# Designing a minibinder against an Imm1 family immunity protein

The surface covered by the binder was a stretch of β-strands, bearing exposed aromatic side chains and bordered by loops rich in charged residues. It belonged to an Imm1 family immunity protein from Prauserella.

Target sequence: MTATAPLLDHEDVLLAGADDAEQVIEQLAEHNRRRERDETGLCWWLQCQPGDEAPALLVGVRGEVGALQWFEGAHAVAPEQGANGDRVDYFTRWGHHNSVPPHVEVPLDTVHAAVREFASTGQQPTCVQWTETQL

Starting sequence of the 67-residue minibinder: KFYKGKDYAYVEINGNIYYFILGKSSSKKRPEVSKKNEELLTKEQFIELLKKQLSKRMFRIILKLLQ

Here is the predicted structure of the unmutated complex.
């Protein structure tokens, strides 16, 4: 593979289309394997349109689970059946902190499905049932 | 965690509470959360902390909520 930086070398990841999903998933798995602490996760912001106001999917990985939130501006939704009872700390690779609220963590397969759908459609993933959440 | 009320706003980062007093309220106001490592900041210090600690997107979101 020639010279372009890996997608997850960016904190805000601009997806060009469905073909990017498998690269993202592979890189999520790689970074997940390299985590040193079980109690914290790693996260990135995915978007399909350029710009700071574009809708975004927050995705994170923490061992056997990951995190999902969907953002339109300051409005955030999270998976209806997310499992964590308390806030969990997720960080970008650059150390920026994102304390996800309760009920955000889902199985990794769900994170992957959401990534594939978002990359393919550019729209809020329908493979997840969403509910209102706090920041 | 981010919170904004009438008298103060705060953020929790790595177990520390950072807050600032909103408007002309007394400096005696402080967060009603579990007390551990609370630090009162000026608004400018609070914003600079957020800029350094949060992703660019989350920083912009919280700035808008503080307006």
């Amino acid at each position: 593979m020639t010279a372009t930086a890996p997608l997850l070398d960016h904190e805000d990841v601009l997806l060009a289309g469905a073909d990017d999903a498998e690269q993202v998933i592979e890189q999520l798995a790689e970074h997940n394997r390299r985590r040193e602490r079980d109690e914290t996760g790693l996260c990135w912001w995915l978007q399909c349109q350029p710009g700071d106001e574009a809708p975004a999917l927050l995705v994170g990985v923490r061992g056997e689970v990951g995190a999902l939130q969907w953002f339109e501006g300051a409005h955030a939704v999270a998976p209806e059946q997310g499992a964590n009872g308390d806030r969990v700390d997720y960080f970008t690779r650059w150390g920026h902190h994102n304390s996800v609220p309760p009920h955000v963590e889902v199985p990794l397969d769900t994170v992957h499905a959401a990534v594939r759908e978002f990359a393919s459609t550019g729209q809020q993933p329908t493979c997840v049932q969403w509910t209102e959440t706090q920041l | 965690k981010f919170y904004k009320g009438k008298d103060y706003a705060y953020v929790e980062i790595n177990g520390n509470i950072y807050y600032f007093i909103l408007g002309k309220s007394s400096s005696k106001k402080r967060p009603e959360v579990s007390k551990k490592n609370e630090e009162l900041l000026t608004k400018e210090q609070f914003i600079e902390l957020l800029k350094k600690q949060l992703s660019k997107r989350m920083f912009r979101i919280i700035l808008k909520l503080l307006q």

Every structure and binding outcome described here was computed, and none was measured.

In the starting model, the binder's second helix lay across target Trp45 and Phe71, with its basic residues facing target Asp52 and Glu53. Each mutant was compared with the parent, the best design up to that point, and its mutations were carried forward only if it improved on that parent.

## The helices and the edges of the interface

Introducing Gln53Leu + Lys64Phe into the binder lowered its predicted affinity. In the parent, binder Gln53 made a backbone-to-backbone hydrogen bond with target His97, and Lys64 formed a salt bridge with target Glu53. The mutant could not be placed reliably on the target. Phenylalanine cannot form a salt bridge, a plausible cost, although the two mutations were not separated.

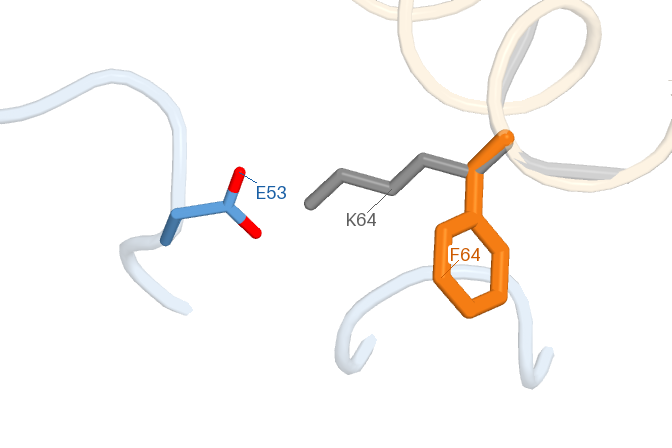
Binder Lys64Phe laid onto the parent's pose near target Glu53, with the old side chain gray, the new one orange and target residues blue. Each close-up shows one of several predicted models, with close polar atoms joined by dashes; only those that persist from model to model count as bonds in the text.

For Glu12Met + Arg57Trp, predicted binding went down. Binder Glu12 had only grazed target His97. Binder Arg57, however, had rested against target Trp45 and Ala56 while hydrogen bonding to Gln47 and the backbone of Asp52 and Ala54. No dependable binding mode emerged, probably because a rigid indole could not reproduce that network.

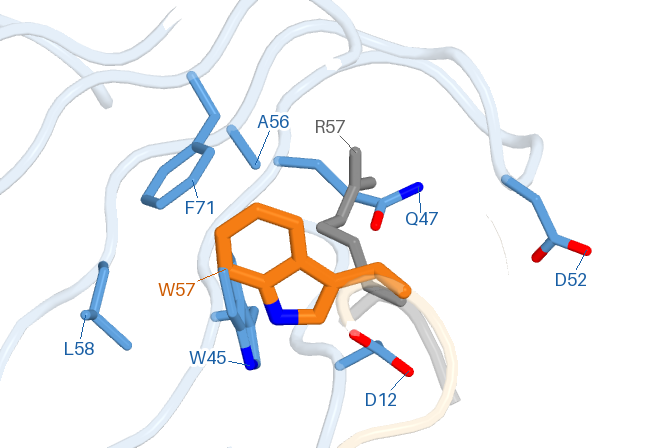
Binder Arg57Trp laid onto the parent's pose, among target residues including Trp45, Gln47 and Asp52.

According to the prediction, Lys1Arg + Arg60Ile bound about as well as the parent. Binder Arg1 still lay against target Arg87, with like charges close together. Ile60 kept contact with target Asp52 but gave up the salt bridges to Asp52 and Glu53, suggesting that those bridges were dispensable.

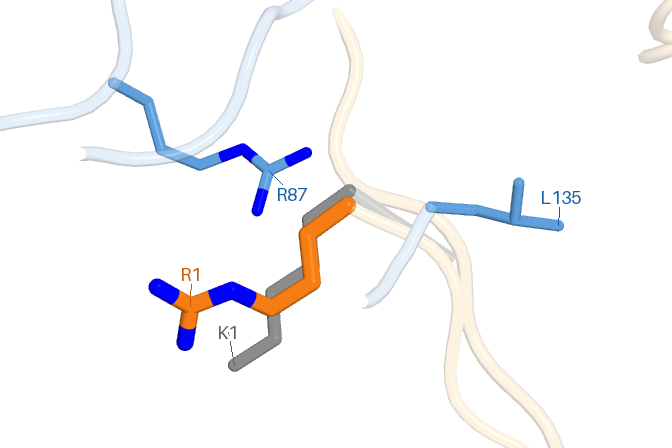
Binder Lys1Arg with target Arg87 and Leu135.

Ile13Val + Arg57Lys was expected to leave binding essentially unchanged. Binder Val13 lost a marginal contact with target His97. Lys57 preserved the contacts with target Trp45, Ala56 and Gln47, though not the hydrogen bonds to the loop backbone. The binder shifted, with Ile21 gaining a backbone hydrogen bond to target His97 and Arg60 losing its bridge to target Glu53. Another long, positive side chain could apparently stand in for arginine.

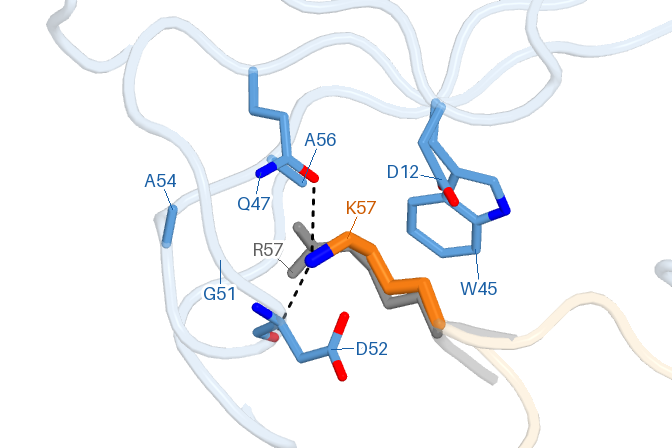
Binder Arg57Lys with nearby target residues, including Trp45, Gln47 and Ala56.

Introducing Ile13Tyr + Arg57Ala reduced the computed affinity. The model offered no trustworthy arrangement of the complex. Binder Ile13 had been peripheral, whereas alanine at 57 removed both the long chain that lay on target Trp45 and the donor to target Gln47. That loss seemed the likelier cause, although the bulky tyrosine may have contributed.

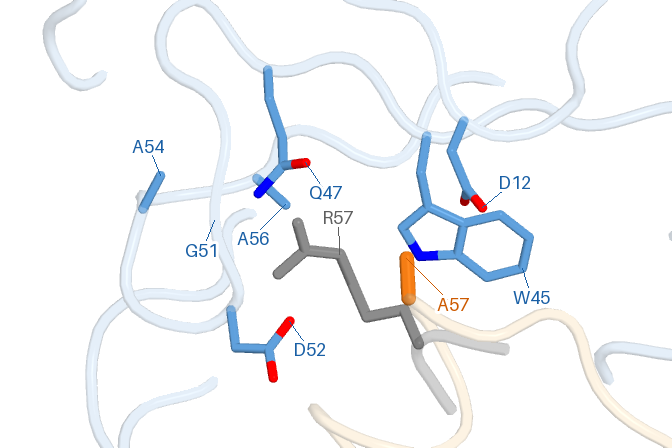
Binder Arg57Ala near target Trp45, Gln47, Asp52 and Ala56.

With Ile13Glu + Ile21Lys, predicted binding moved in neither direction. Binder Glu13 made no lasting contact. Lys21, unlike the isoleucine before it, engaged the target, forming a salt bridge with Asp89 and a backbone hydrogen bond to His97. The binder also shifted and lost its bridges from Lys56 to target Asp52 and from Arg60 to target Glu53, so gains and losses may have cancelled.

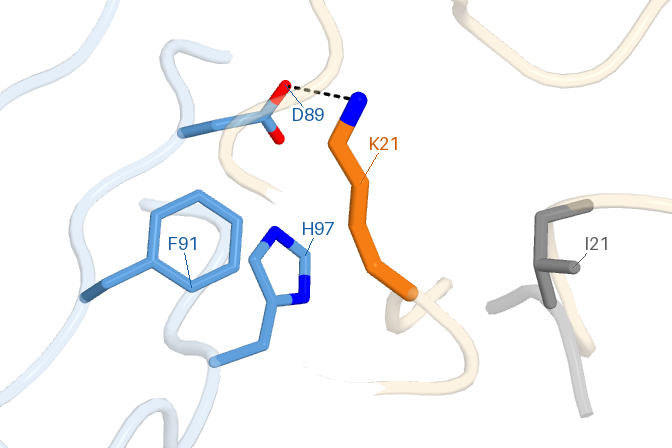
Binder Ile21Lys with target Asp89, Phe91 and His97, the parent laid onto the new pose.

The prediction had Lys1Tyr + Arg57Tyr binding worse than the parent. Binder Lys1 had leaned on target Arg87 and Arg57 on target Trp45, but the mutant's position was too uncertain to assign new contacts. As with tryptophan, a neutral aromatic ring at 57 seemed a poor substitute for a flexible cation near backbone carbonyls.

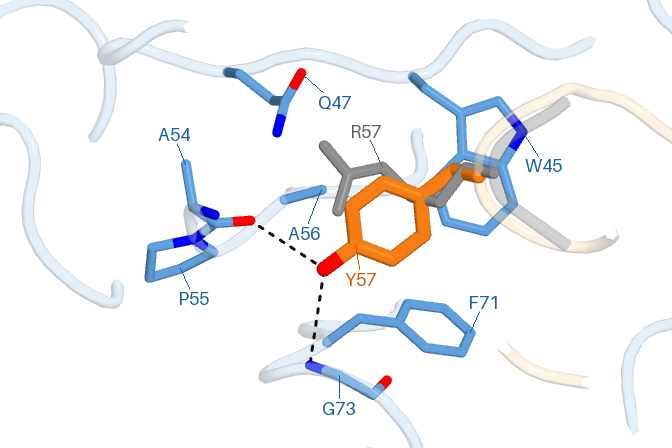
Binder Arg57Tyr among target residues including Trp45, Gln47 and Phe71.

The expectation for Lys1His + Gln53Met was unchanged binding. Binder His1 stayed against target Arg87 and added a hydrogen bond to it, without evident benefit. Met53 retained the bond to target His97, which used main-chain atoms and so did not require glutamine.

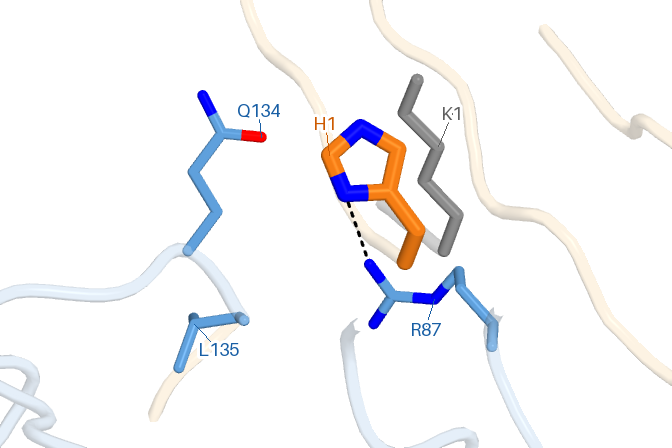
Binder Lys1His with target Arg87, Gln134 and Leu135.

## Around the turn between the helices

Putting Lys1Thr + Ser55Leu into the binder lowered its modelled affinity. In the parent, Ser55 sat against target Glu11 and hydrogen bonded to target Trp45; the mutant had no well-defined placement. Since position 1 had accepted other residues, suspicion fell on Leu55, which added bulk and removed a hydroxyl.

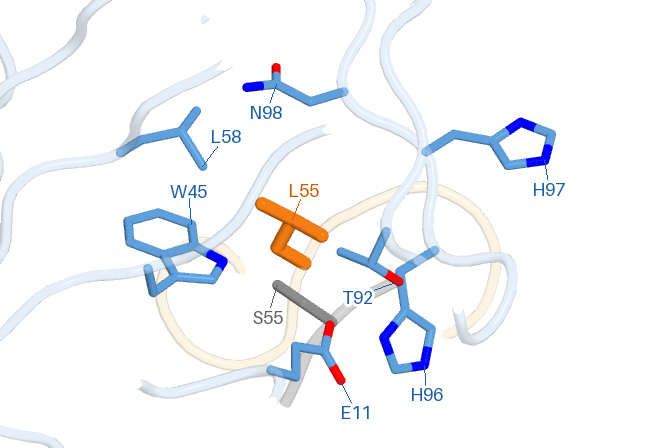
Binder Ser55Leu with surrounding target residues, including Glu11, Trp45 and His96.

For Asn14Gly + Gln53Lys, predicted binding stayed level. Binder position 14 remained at the fringe of target His97, and Lys53 kept the backbone bond to that residue. Elsewhere, binder Met58 gained contact with target Leu135, while Lys56 lost its bridge to target Asp52.

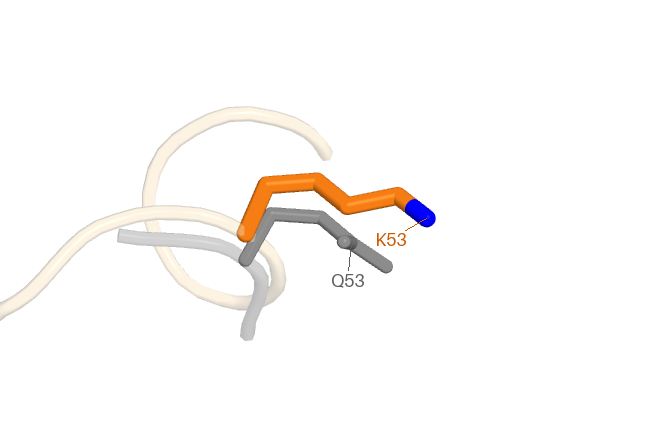
Binder Gln53Lys, with no target residue close enough to be drawn.

According to the prediction, Leu54Met + Arg57Glu bound less well than the parent. Binder Leu54 had only brushed target His96 and His97, and no reliable complex was obtained for the mutant. Glutamate at 57 reversed the charge beside the target's acidic loop, making repulsion and lost hydrogen bonds a reasonable explanation.

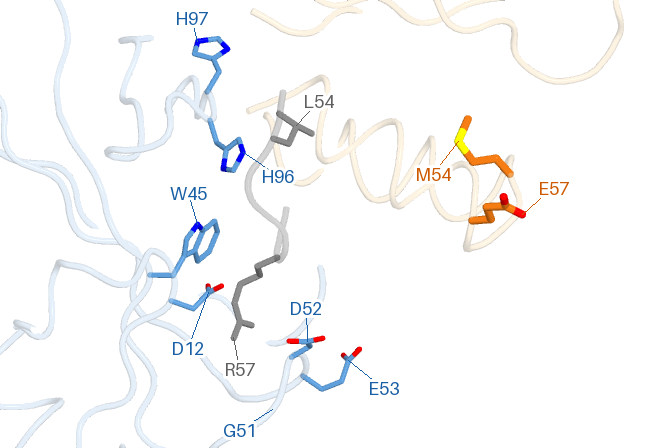
Binder Leu54Met + Arg57Glu laid onto the parent's pose, near target Trp45, Asp52, His96 and His97.

Ser55Trp + Arg57Tyr was expected to weaken binding. Both original side chains had contacted target Trp45, and with large rings in their place the binder found no convincing position. Crowding and lost hydrogen bonds were plausible causes, but the share of each mutation was unknown.

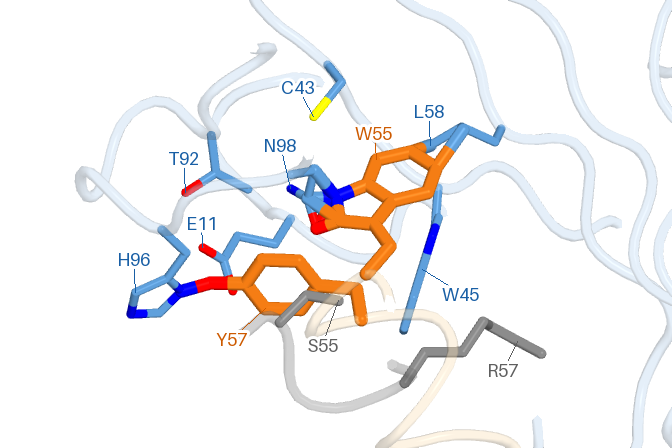
Binder Ser55Trp + Arg57Tyr with target residues including Glu11, Trp45 and His96.

## The binder's strand, long loop and helix junction

Introducing Ser27Glu + Gln53Lys left the predicted affinity about where it was. Neither serine nor glutamate at binder position 27 held a contact, and Lys53 again preserved the backbone bond to target His97. The bridges from binder Lys56 to target Asp52 and from Arg60 to target Glu53 disappeared at no apparent cost.

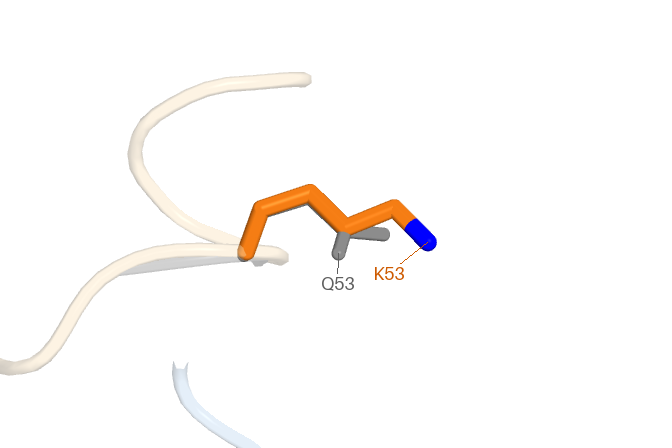
Binder Gln53Lys, without any target residue near enough to show.

For Ser27Asn + Gln53His, predicted binding went up, and this mutant became the parent. Binder Asn27 just reached target Arg37, while His53 kept the backbone bond to target His97. The binder shifted, bringing Tyr18 onto target Leu135 and Ile21 onto target His97 with a backbone hydrogen bond. It gave up its Lys1 contact and the same bridges as the previous mutant. Better seating of its second strand may have helped, but the bond from position 21 had also appeared in neutral mutants, and neither mutation could be credited alone.

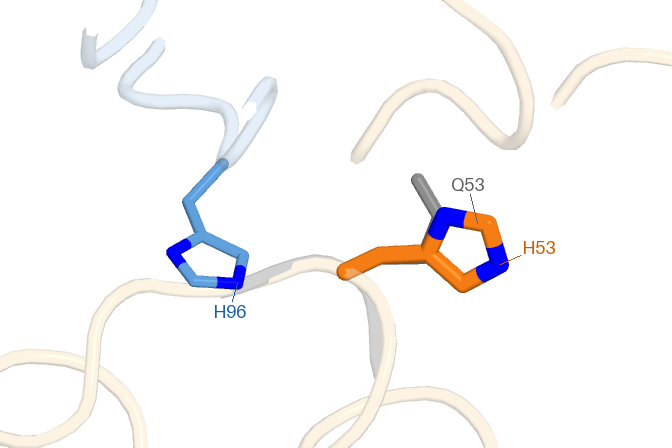
Binder Gln53His beside target His96.

By the prediction, Tyr19Leu + Leu54Asp bound worse than this new parent. Binder Tyr19 had lain against target Arg87 and Ser99 and hydrogen bonded to the latter, whereas leucine only skimmed the surface. Asp54 remained as marginal as Leu54, but neighboring Ser55 lost contact with target Glu11. New contacts from binder Asn27 and Arg30 did not compensate. Either the missing tyrosine or a disturbed turn could have been responsible.

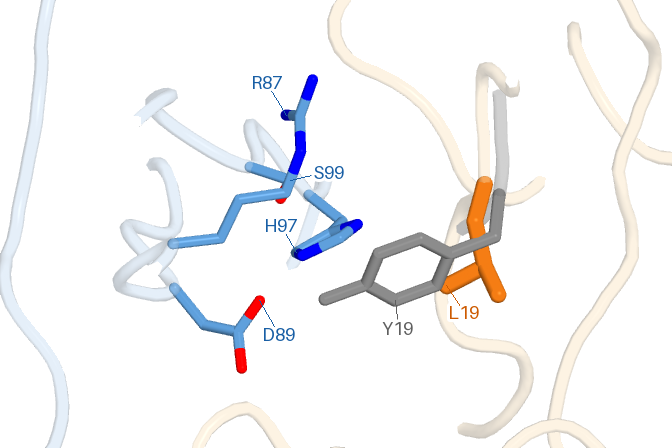
Binder Tyr19Leu with target Arg87, Asp89, His97 and Ser99.

Ser34Asp + Lys56Tyr was expected to strengthen binding greatly, and both mutations were carried forward. Binder position 34 had no stable target contact before or after. Lys56 had only grazed target Glu11 and Asp12, whereas Tyr56 lay against target Asp52 and hydrogen bonded to it. The binder's long loop also engaged, with Ser26 against target Arg93 and Asn27 hydrogen bonding to target Glu36 and, through the backbone, Arg37. Tyrosine's ring and hydroxyl offered the most direct explanation, though Asp34 may have influenced the loop.

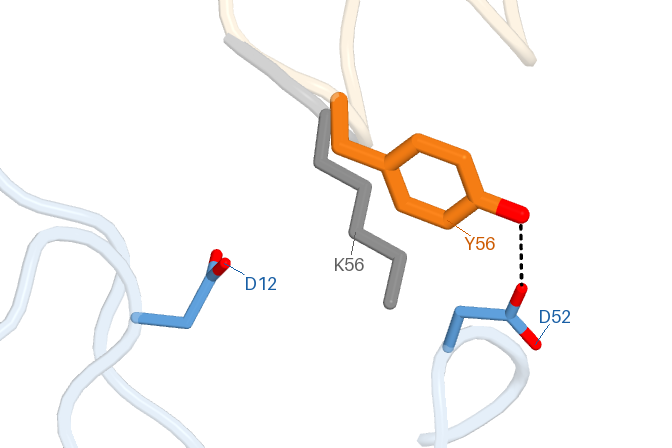
Binder Lys56Tyr with target Asp12 and Asp52.

Introducing His53Ser + Ser55Val lowered the predicted affinity sharply. The backbone bond to target His97 and the contacts with target Glu11 and Trp45 vanished, leaving both new residues in faint contact with target His96. Binder Tyr19 and Phe20 also lost contacts, while Ile21 and Ser25 met target Phe91. Branched valine probably fitted poorly where serine had been, and Ser53 may have altered the end of the helix.

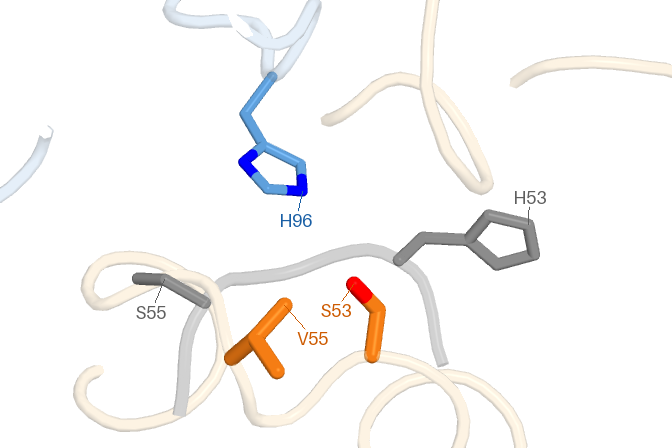
Binder His53Ser + Ser55Val near target His96, the parent laid onto the new pose.

With Asn27Glu + Tyr56Lys, predicted binding fell. Binder Glu27 lost the hydrogen bonds to target Glu36 and Arg37, perhaps repelled by the former, and Ser26 left target Arg93. Lys56 formed a salt bridge with target Asp52 in place of tyrosine's packing and hydrogen bond, while Arg60 lost its bridge to target Glu53. The result supported a role for Asn27, Tyr56 or both.

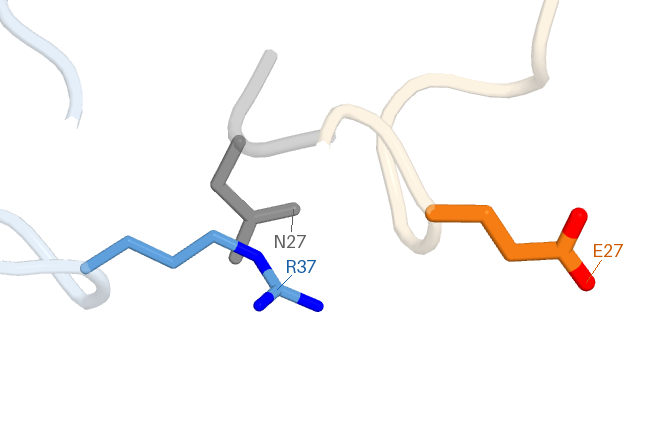
Binder Asn27Glu near target Arg37, the parent laid onto the new pose.

## The interface as a whole

The best design carried Ser27Asn + Ser34Asp + Gln53His + Lys56Tyr. It was predicted to bind far better than the starting binder, and its interface was modelled with confidence.

Final sequence: KFYKGKDYAYVEINGNIYYFILGKSSNKKRPEVDKKNEELLTKEQFIELLKKHLSYRMFRIILKLLQ

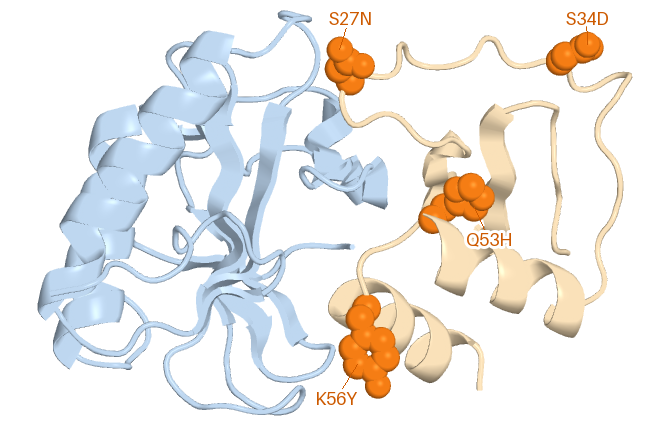
The final complex, with the target pale blue, the binder pale orange and the side chains that differ from the start as orange spheres.

The predictions favored a long, positive side chain at binder position 57, against target Trp45 and Gln47, and a small hydrogen-bonding serine at 55. Beside them, the best design placed tyrosine at 56 against target Asp52 and histidine at 53, whose backbone bonded to target His97. Binder Met58, Ile61 and Leu65 supplied hydrophobic cover for target Trp45, Phe71 and Leu135, although they were never varied.

Across the rest of the site, the predictions favored keeping binder Tyr19 on the target's strands and a neutral amide at 27 beside target Glu36. Binder position 1 and the salt bridges from position 60 appeared more forgiving. The changes to avoid, as far as paired mutations could show, were aromatic, tiny or acidic residues at 57, larger hydrophobic residues at 55, and the combinations Gln53Leu + Lys64Phe, Tyr19Leu + Leu54Asp and Asn27Glu + Tyr56Lys.